# Design review: a minibinder against a VapC family toxin

The target was a type II toxin-antitoxin system VapC family toxin from an unclassified Ekhidna.

Target sequence: MEKNNLLIDSQILIWSQHEPEKLSKKARDFLLDDRLIKWVSVVSIWELTVKITKGTLKFDFNWNHLFENQPFELLKVEVNHIDKTRTLPFIHKDPFDRLLIAQSIVEGIPLITSDKQIQLYDFPHFKA

Starting binder sequence: MEELEKRLKELKKELARVGMKLGYSYMLYRRMQGKDPKKQEKIAKQIAELIAESKSLIAQIAEVEREIAEAQ

In silico complex, binder last:
């Protein structure tokens, strides 16, 4: 793990903001570890905004407030992140999650996730 | 009884949320040291408010727990 970075998946972000009782001790400890830079991807913002717009997510987010008032950094999407999805095995089919995995691989930032299908990929990740 | 247990569960969830906010605020406070004294002062005030909110929630939880015990 170069530079002590951690990429947060969408579900971990939901729990950290709205339902922290659902976080494992490990996930909570990572989120509160000041030595780690915690990244939130634009991919997660897009996915969660789609769910909010559809009415399938009961929680809301103020994205500007999150980045101004909490210790999260924004990870933008680059063309090489998208291109990397072409070589991922079809274990997980959700395009949002596939792009998040691709970003983790390309940037060398371990992903923390509770998703069992994501955990089957061969890349640095932490089980949450 | 059922209302008391529901209230207790809700209070504990809110305490958990306050705990996460407090942890995040301490990290930002440390990051602002030597960089932005106005923002660091604003964060310190937020920390004090969160500590006060935490103490209030702990007291409310203790009161509900006493009421549950007395009803048994």
């Amino acid at each position: 793990m170069e530079k002590n970075n951690l990429l947060i998946d969408s579900q971990i972000l939901i729990w950290s903001q709205h339902e922290p009782e659902k976080l494992s001790k490990k996930a909570r400890d990572f989120l509160l570890d000041d030595r780690l830079i915690k990244w939130v991807s634009v991919v997660s913002i897009w996915e969660l905004t789609v769910k909010i717009t559809k009415g399938t997510l009961k929680f809301d987010f103020n994205w500007n407030h999150l980045f101004e008032n909490q210790p999260f950094e924004l990870l933008k999407v680059e063309v090489n992140h998208i291109d990397k999805t072409r070589t991922l095995p079809f274990i997980h089919k959700d395009p949002f999650d596939r792009l998040l995995i691709a970003q983790s691989i390309v940037e060398g930032i371990p992903l923390i996730t509770s998703d069992k299908q994501i955990q089957l990929y061969d890349f640095p990740h932490f089980k949450a | 009884m059922e209302e008391l247990e529901k209230r207790l569960k809700e209070l504990k969830k809110e305490l958990a949320r306050v705990g996460m906010k407090l942890g995040y605020s301490y990290m930002l406070y440390r990051r602002m040291q030597g960089k932005d004294p106005k923002k660091q002062e604003k964060i310190a005030k937020q920390i004090a408010e969160l500590i006060a909110e935490s103490k209030s929630l702990i007291a409310q939880i203790a009161e509900v727990e006493r009421e549950i015990a007395e009803a048994q």

All structures and outcomes here were computed, and none was confirmed by experiment.

## 1. Tyr24 to Leu

Tyr24, on the binder's first helix, lay against target Leu32, Gln70, Pro71 and Phe72. Replacing it with leucine was predicted to boost binding, and this mutant became the template, the design on which further edits were made.

Leucine kept the same partners. Binder Ser25 gained a hydrogen bond to the target's Asn69 backbone, while binder Arg17 and Lys39 lost theirs to the backbones of target His18 and Glu68. The smaller side chain probably let the helix settle differently on this largely nonpolar patch.

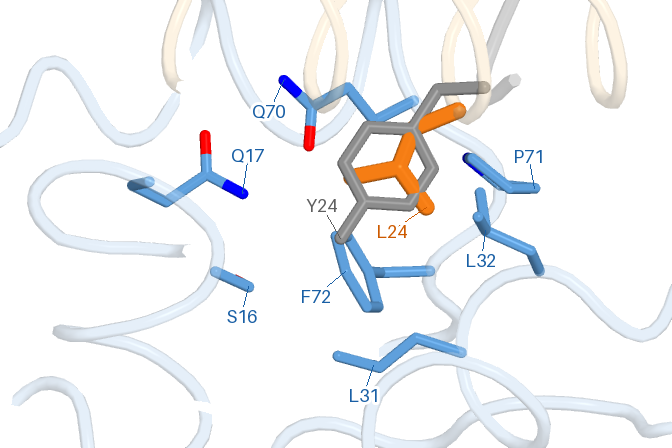
Tyr24 to Leu, with the old side chain gray, the new one orange, and target residues including Leu32, Pro71 and Phe72 blue. In every panel, a dashed line is a polar contact in that particular model; the text counts only contacts that most of the models share.

## 2. Gln46 to Tyr

On the binder's second helix, Gln46 hydrogen-bonded to target His65 and touched Asn69. With tyrosine, predicted binding was improved, and the edit was kept.

Tyrosine rested against both residues without the hydrogen bond, and binder Lys42 lost its salt bridge to target Glu68. The broad ring may have supplied enough packing to outweigh those polar losses.

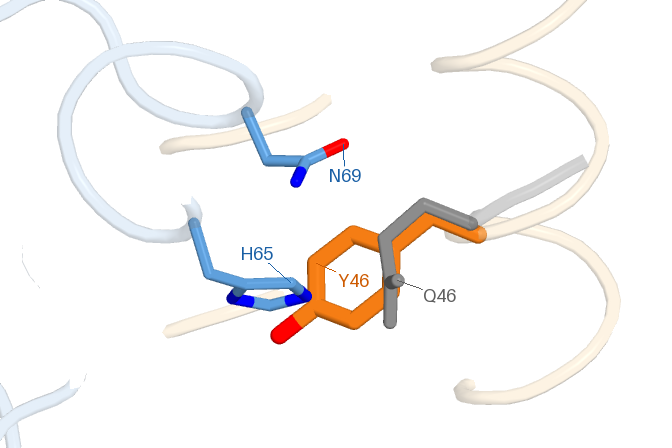
Gln46 to Tyr beside target His65 and Asn69.

## 3. Ala16 to Leu, Leu24 to Trp, Leu28 to Phe

These edits enlarged three first-helix residues. Binder Ala16 grazed target Pro20, binder Leu24 met target Leu32 and Gln70 through Phe72, and binder Leu28 covered target Asn69 through Pro71. Predicted binding was sharply reduced, so the template stood.

Each larger residue reached more of the target, with tryptophan hydrogen-bonding to its Leu31 backbone, but binder Met20 lost target Ser16 and Leu23. Added bulk may have disturbed the helix's fit, although no single edit could be blamed.

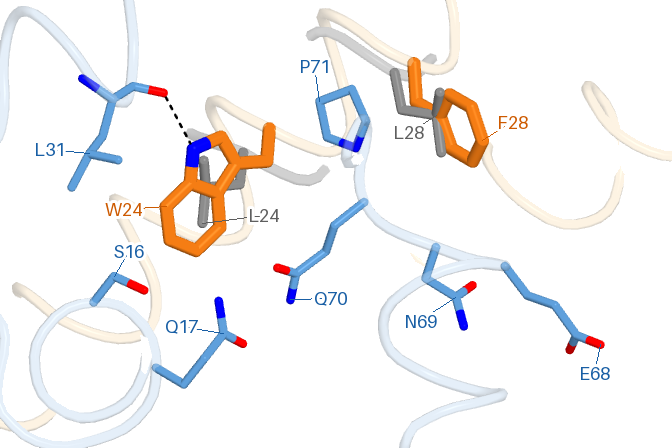
Leu24 to Trp and Leu28 to Phe near target Leu31 and Glu68 through Pro71.

## 4. Ile43 to Val

Binder Ile43, on the second helix, only brushed target Glu68 and Asn69. Valine left predicted binding essentially unchanged and was not adopted. It made the same faint contacts, suggesting that isoleucine's extra carbon contributed little.

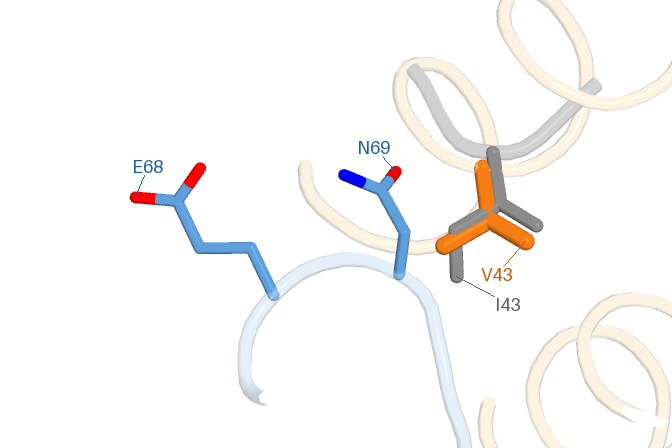
Ile43 to Val beside target Glu68 and Asn69.

## 5. Glu5 to Arg, Lys21 to Leu, Met27 to Gln

Along the binder's first helix, Glu5 had no stable target contact, Lys21 touched target Gln17, and Met27 lay against target Leu32, Asp34 and Pro71. Together the edits were predicted to boost binding, and all three entered the template.

Gln27 kept methionine's partners and added hydrogen bonds to target Lys38 and the Leu31 backbone. Leu21 still met target Gln17, Arg5 remained unengaged, and binder Leu24 exchanged target Leu32 for Leu31. An amide plausibly suited this border between nonpolar and polar surface, but its contribution was not isolated.

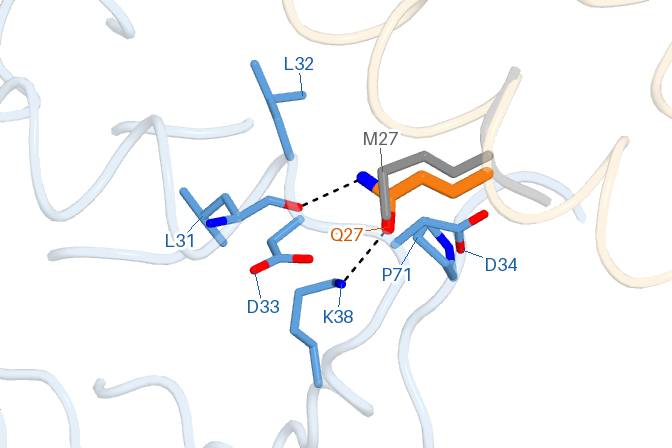
Met27 to Gln among target Leu31, Leu32, Asp34, Lys38 and Pro71.

## 6. Arg17 to Gly

Binder Arg17 stretched from the first helix across target Gln17, His18 and Pro20. Removing its side chain was predicted to diminish binding greatly, and the mutant was dropped.

Only a faint contact with target Pro20 survived there. Lost packing was the likely cause, perhaps compounded by glycine's tendency to destabilize helices.

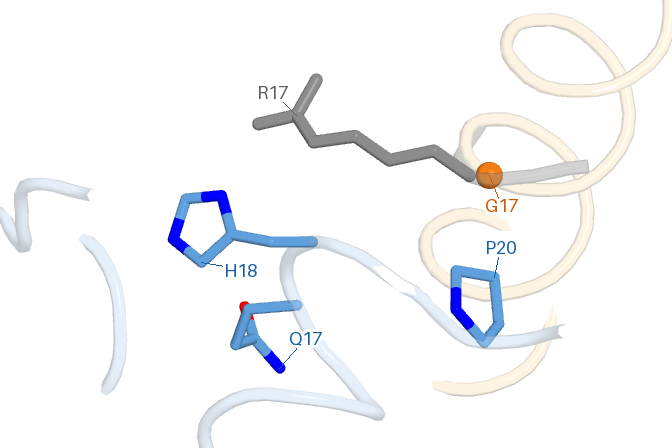
Arg17 to Gly facing target Gln17, His18 and Pro20.

## 7. Gln33 to Glu, Lys42 to Arg, Ile68 to Val

Neither Gln33 in the binder's loop nor Ile68 on its second helix steadily touched the target, while Lys42 on that helix grazed target Asn69. Predicted binding stayed about level, and the template was retained. None of the new residues held a target contact, which probably explained the indifference.

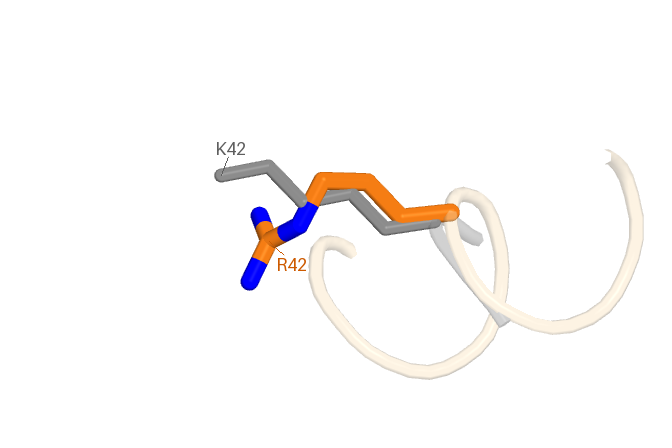
Lys42 to Arg, with no target residue near enough to draw.

## 8. Lys42 to Arg

Here binder Lys42, with its light touch on target Asn69, was edited alone. Predicted binding was effectively unchanged, and lysine stayed. This time arginine hydrogen-bonded to the target's Glu68 backbone, but such a peripheral bond may have offered little over bonding to water.

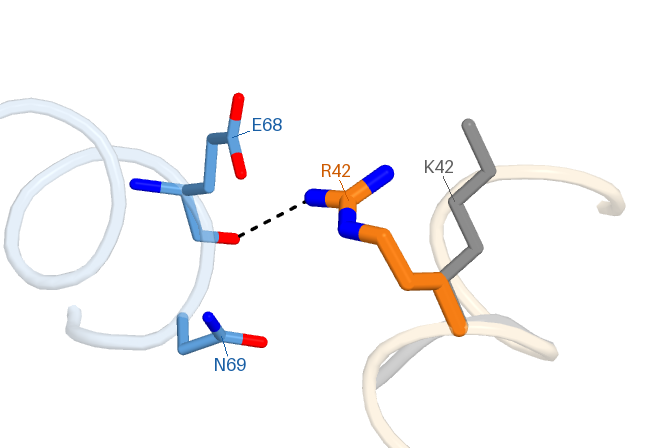
Lys42 to Arg near target Glu68 and Asn69.

## 9. Ile61 to Val

Ile61, on the binder's second helix, had no lasting contact with the target. Shortening it made no appreciable difference to predicted binding, and the edit was set aside. Valine also lay outside the interface, where the small loss of bulk appeared tolerable.

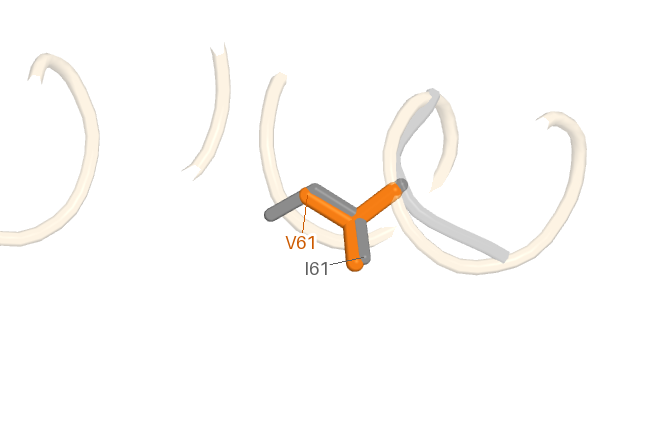
Ile61 to Val, with no target residue within drawing range.

## 10. Met20 to Phe, Leu21 to Ile, Ile43 to Val

Binder Met20 sat among target Ser16, Pro20, Leu23, Arg28, Leu31 and Leu32. Binder Leu21 touched target Gln17, and binder Ile43 skimmed target Glu68 and Asn69. The mutant was predicted to bind about as well as the template, which remained in place.

Phenylalanine kept all of methionine's partners, while Ile21 and Val43 made only light contacts. Binder Lys13 gained a salt bridge to target Glu21, without evident net benefit. The site around binder position 20 seemed to accept a ring, though opposing effects could have cancelled.

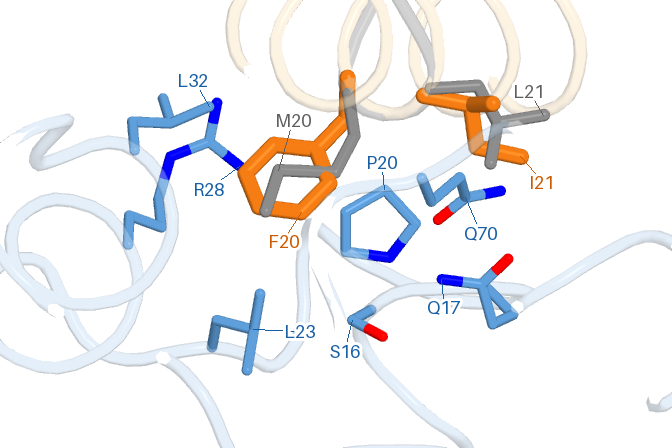
Met20 to Phe and Leu21 to Ile near target Gln17, Pro20, Leu23 and Leu32.

## 11. Ser54 to Arg

Binder Ser54, on the second helix, had no regular partner on the target. With arginine, predicted binding was much the same, and the edit was not kept. The longer side chain found no partner either, so its charge probably mattered little.

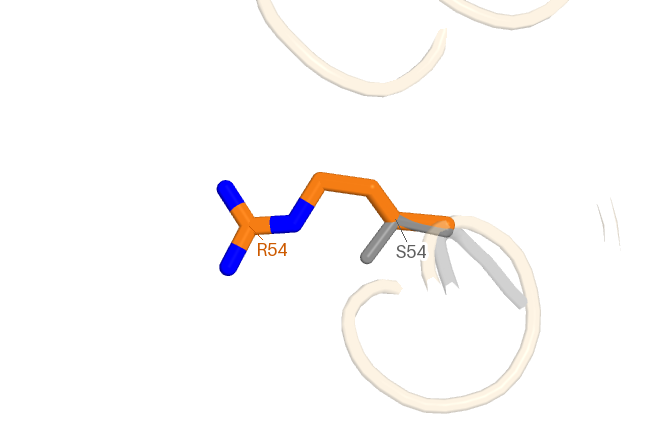
Ser54 to Arg, with no target residue close enough to appear.

## 12. Arg17 to Ile

This edit put a branched hydrophobic residue where binder Arg17 spanned target Gln17, His18 and Pro20. Predicted binding was reduced, and arginine was retained.

Isoleucine held target His18 and Pro20 but missed Gln17, and binder Lys13 lost contact with target Glu21. The setback was milder than with glycine, consistent with a shorter side chain supplying part of arginine's packing.

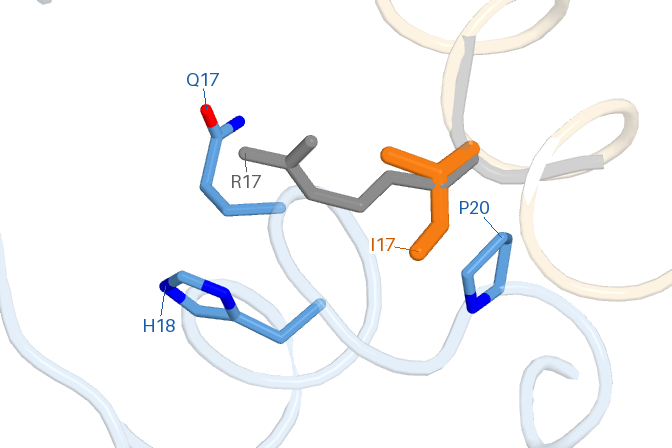
Arg17 to Ile against target Gln17, His18 and Pro20.

## 13. Leu21 to Lys, Gln27 to Leu, Tyr46 to Met

In the template, Leu21 touched target Gln17, Gln27 hydrogen-bonded to target Leu31 and Lys38, and Tyr46 covered target His65 and Asn69. The combination was predicted to diminish binding severely and was discarded.

Leu27 preserved the packing but could form neither hydrogen bond, Met46 lost target His65, and Lys21 only grazed target Gln17 and Gln70. Any of these losses could have contributed, and their shares could not be separated.

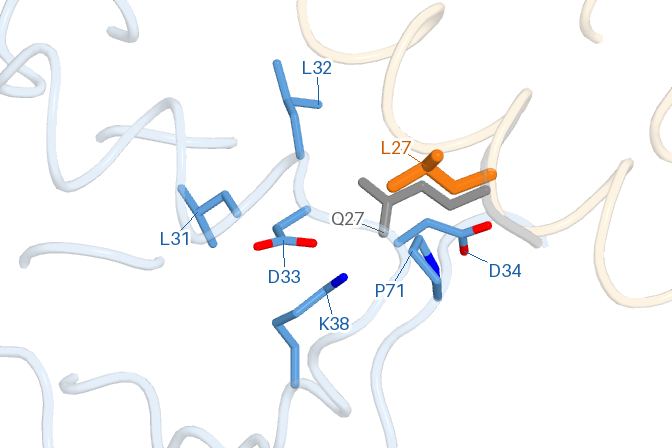
Gln27 to Leu among target Leu31, Leu32, Asp34, Lys38 and Pro71.

## 14. Arg17 to Leu, Leu21 to Asn, Arg30 to Asn

Binder Arg17 covered target Gln17, His18 and Pro20, with binder Leu21 also meeting target Gln17. Farther along the first helix, Arg30 formed a salt bridge with target Asp34. Predicted binding was reduced, leaving the template as it was.

Leu17 missed target His18, and neutral Asn30 lost the salt bridge. New hydrogen bonds, from Asn21 to target Gln70 and from binder Tyr46 to target His65, apparently did not make up for the combined loss of reach and charge.

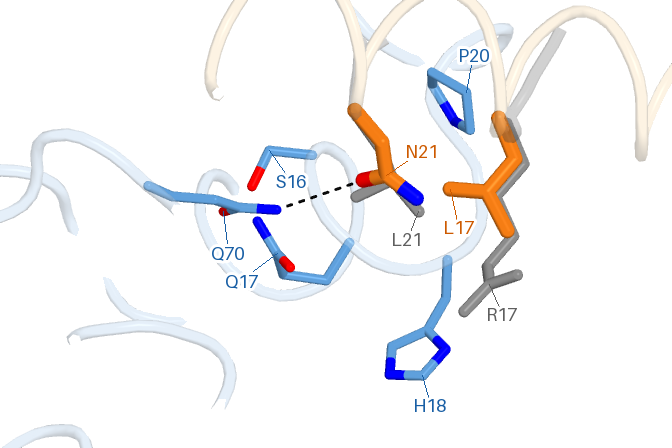
Arg17 to Leu and Leu21 to Asn near target Gln17, His18, Pro20 and Gln70.

## 15. Lys39 to Phe

Lys39, on the binder's second helix, lightly touched target Phe67 and Glu68. Phenylalanine was predicted to diminish binding by a wide margin and was rejected.

The binder adopted a different pose, with the ring against target Arg28. An exposed hydrophobic group may have favored another arrangement; lysine's slight contacts did not explain so large an effect.

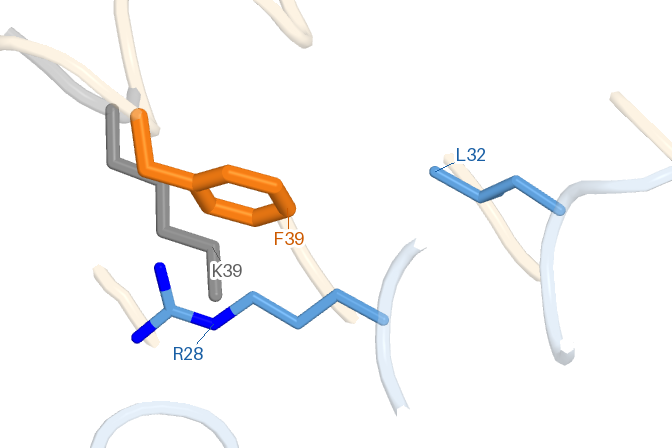
Lys39 to Phe near target Arg28 and Leu32, with the old binder laid onto the new pose.

## 16. Leu24 to Val, Gln27 to Asn, Arg31 to Asn

Binder Leu24 lay against target Leu31 and Gln70 through Phe72, and binder Gln27 bonded to target Leu31 and Lys38. Binder Arg31, also on the first helix, formed a salt bridge with target Asp34 and hydrogen bonds to the backbones of target Asp34 and Leu36. With all three shortened, predicted binding was greatly reduced, and the template stood.

The mutant could not be placed reliably on the target, so its contacts were unknown. The shorter side chains may have fallen short of their partners.

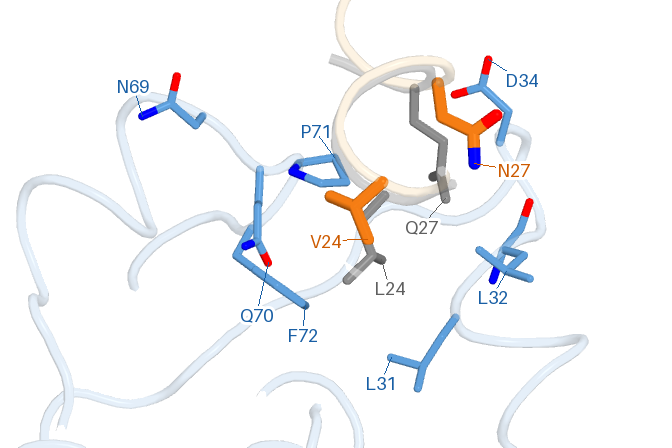
Leu24 to Val and Gln27 to Asn, laid onto the template's pose near target Leu31, Asp34 and Pro71.

## 17. Leu24 to Val, Arg30 to Glu, Arg31 to Ala

Binder Leu24 occupied the patch around target Pro71, while binder Arg30 and Arg31 both paired with target Asp34. These edits were predicted to diminish binding steeply and were not carried forward.

No dependable bound arrangement emerged. Removing both positive charges and placing an acid near target Asp34 was a plausible cause, but valine, shared with the previous mutant, might also have been responsible.

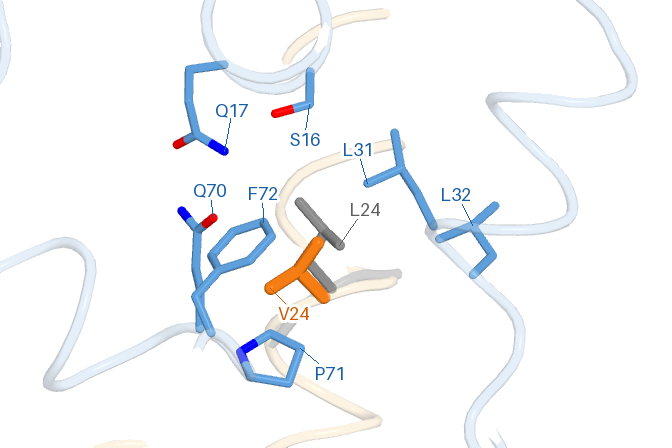
Leu24 to Val, laid onto the template's pose near target Leu31, Gln70, Pro71 and Phe72.

## 18. Ala16 to Met

Binder Ala16 made only glancing contact with target Pro20. Predicted binding was about unchanged with methionine, so alanine stayed. Methionine reached target Glu21, but a nonpolar chain against a charged residue probably gained little.

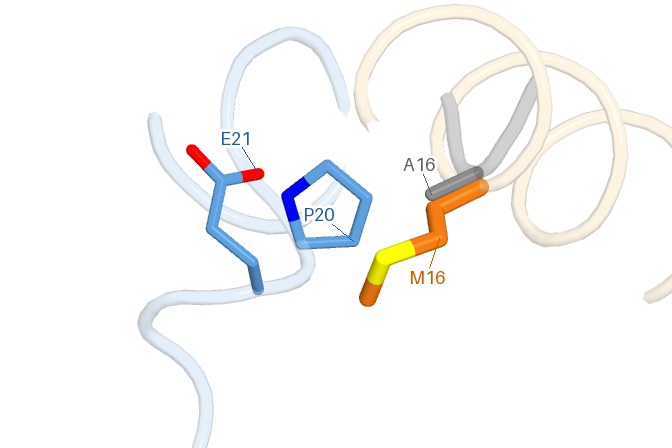
Ala16 to Met beside target Pro20 and Glu21.

## The best design and what the predictions favored

Mutant 5 was the best overall, with predicted binding far above that of the start and a confidently modelled interface. It carried Glu5 to Arg, Lys21 to Leu, Tyr24 to Leu, Met27 to Gln and Gln46 to Tyr.

Final binder sequence: MEELRKRLKELKKELARVGMLLGLSYQLYRRMQGKDPKKQEKIAKYIAELIAESKSLIAQIAEVEREIAEAQ

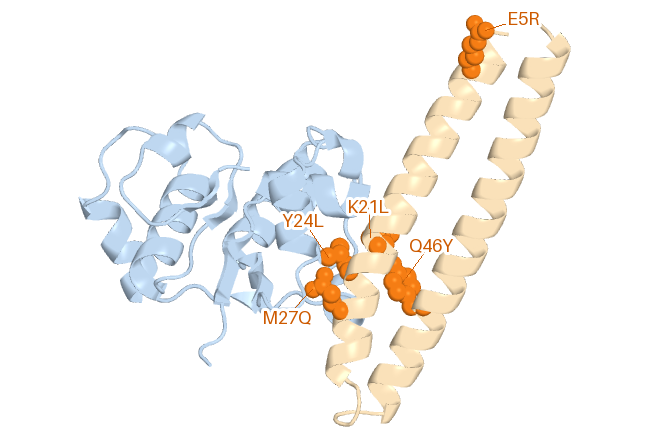
The final complex, with the target pale blue, the binder pale orange, and side chains that differ from the start as orange spheres.

The predictions favored an interface carried by the binder's first helix, with a hydrophobic center: methionine, or possibly phenylalanine, at position 20 against target Pro20, Leu23, Leu31 and Leu32, and leucines at 24 and 28 along the target's Pro71 loop. On one side, a long arginine at binder position 17 covered target Gln17, His18 and Pro20. On the other, the best design offered Gln27 to target Leu31 and Lys38, and Arg30 and Arg31 to target Asp34, though those binder positions were only edited in combinations. On the second helix, tyrosine at 46 was preferred over glutamine against target His65 and Asn69.

The predictions disfavored shortening binder Arg17, enlarging positions 16, 24 and 28 together, and placing phenylalanine at 39. They also went against every combination that removed the binder's Gln27, Arg30 or Arg31.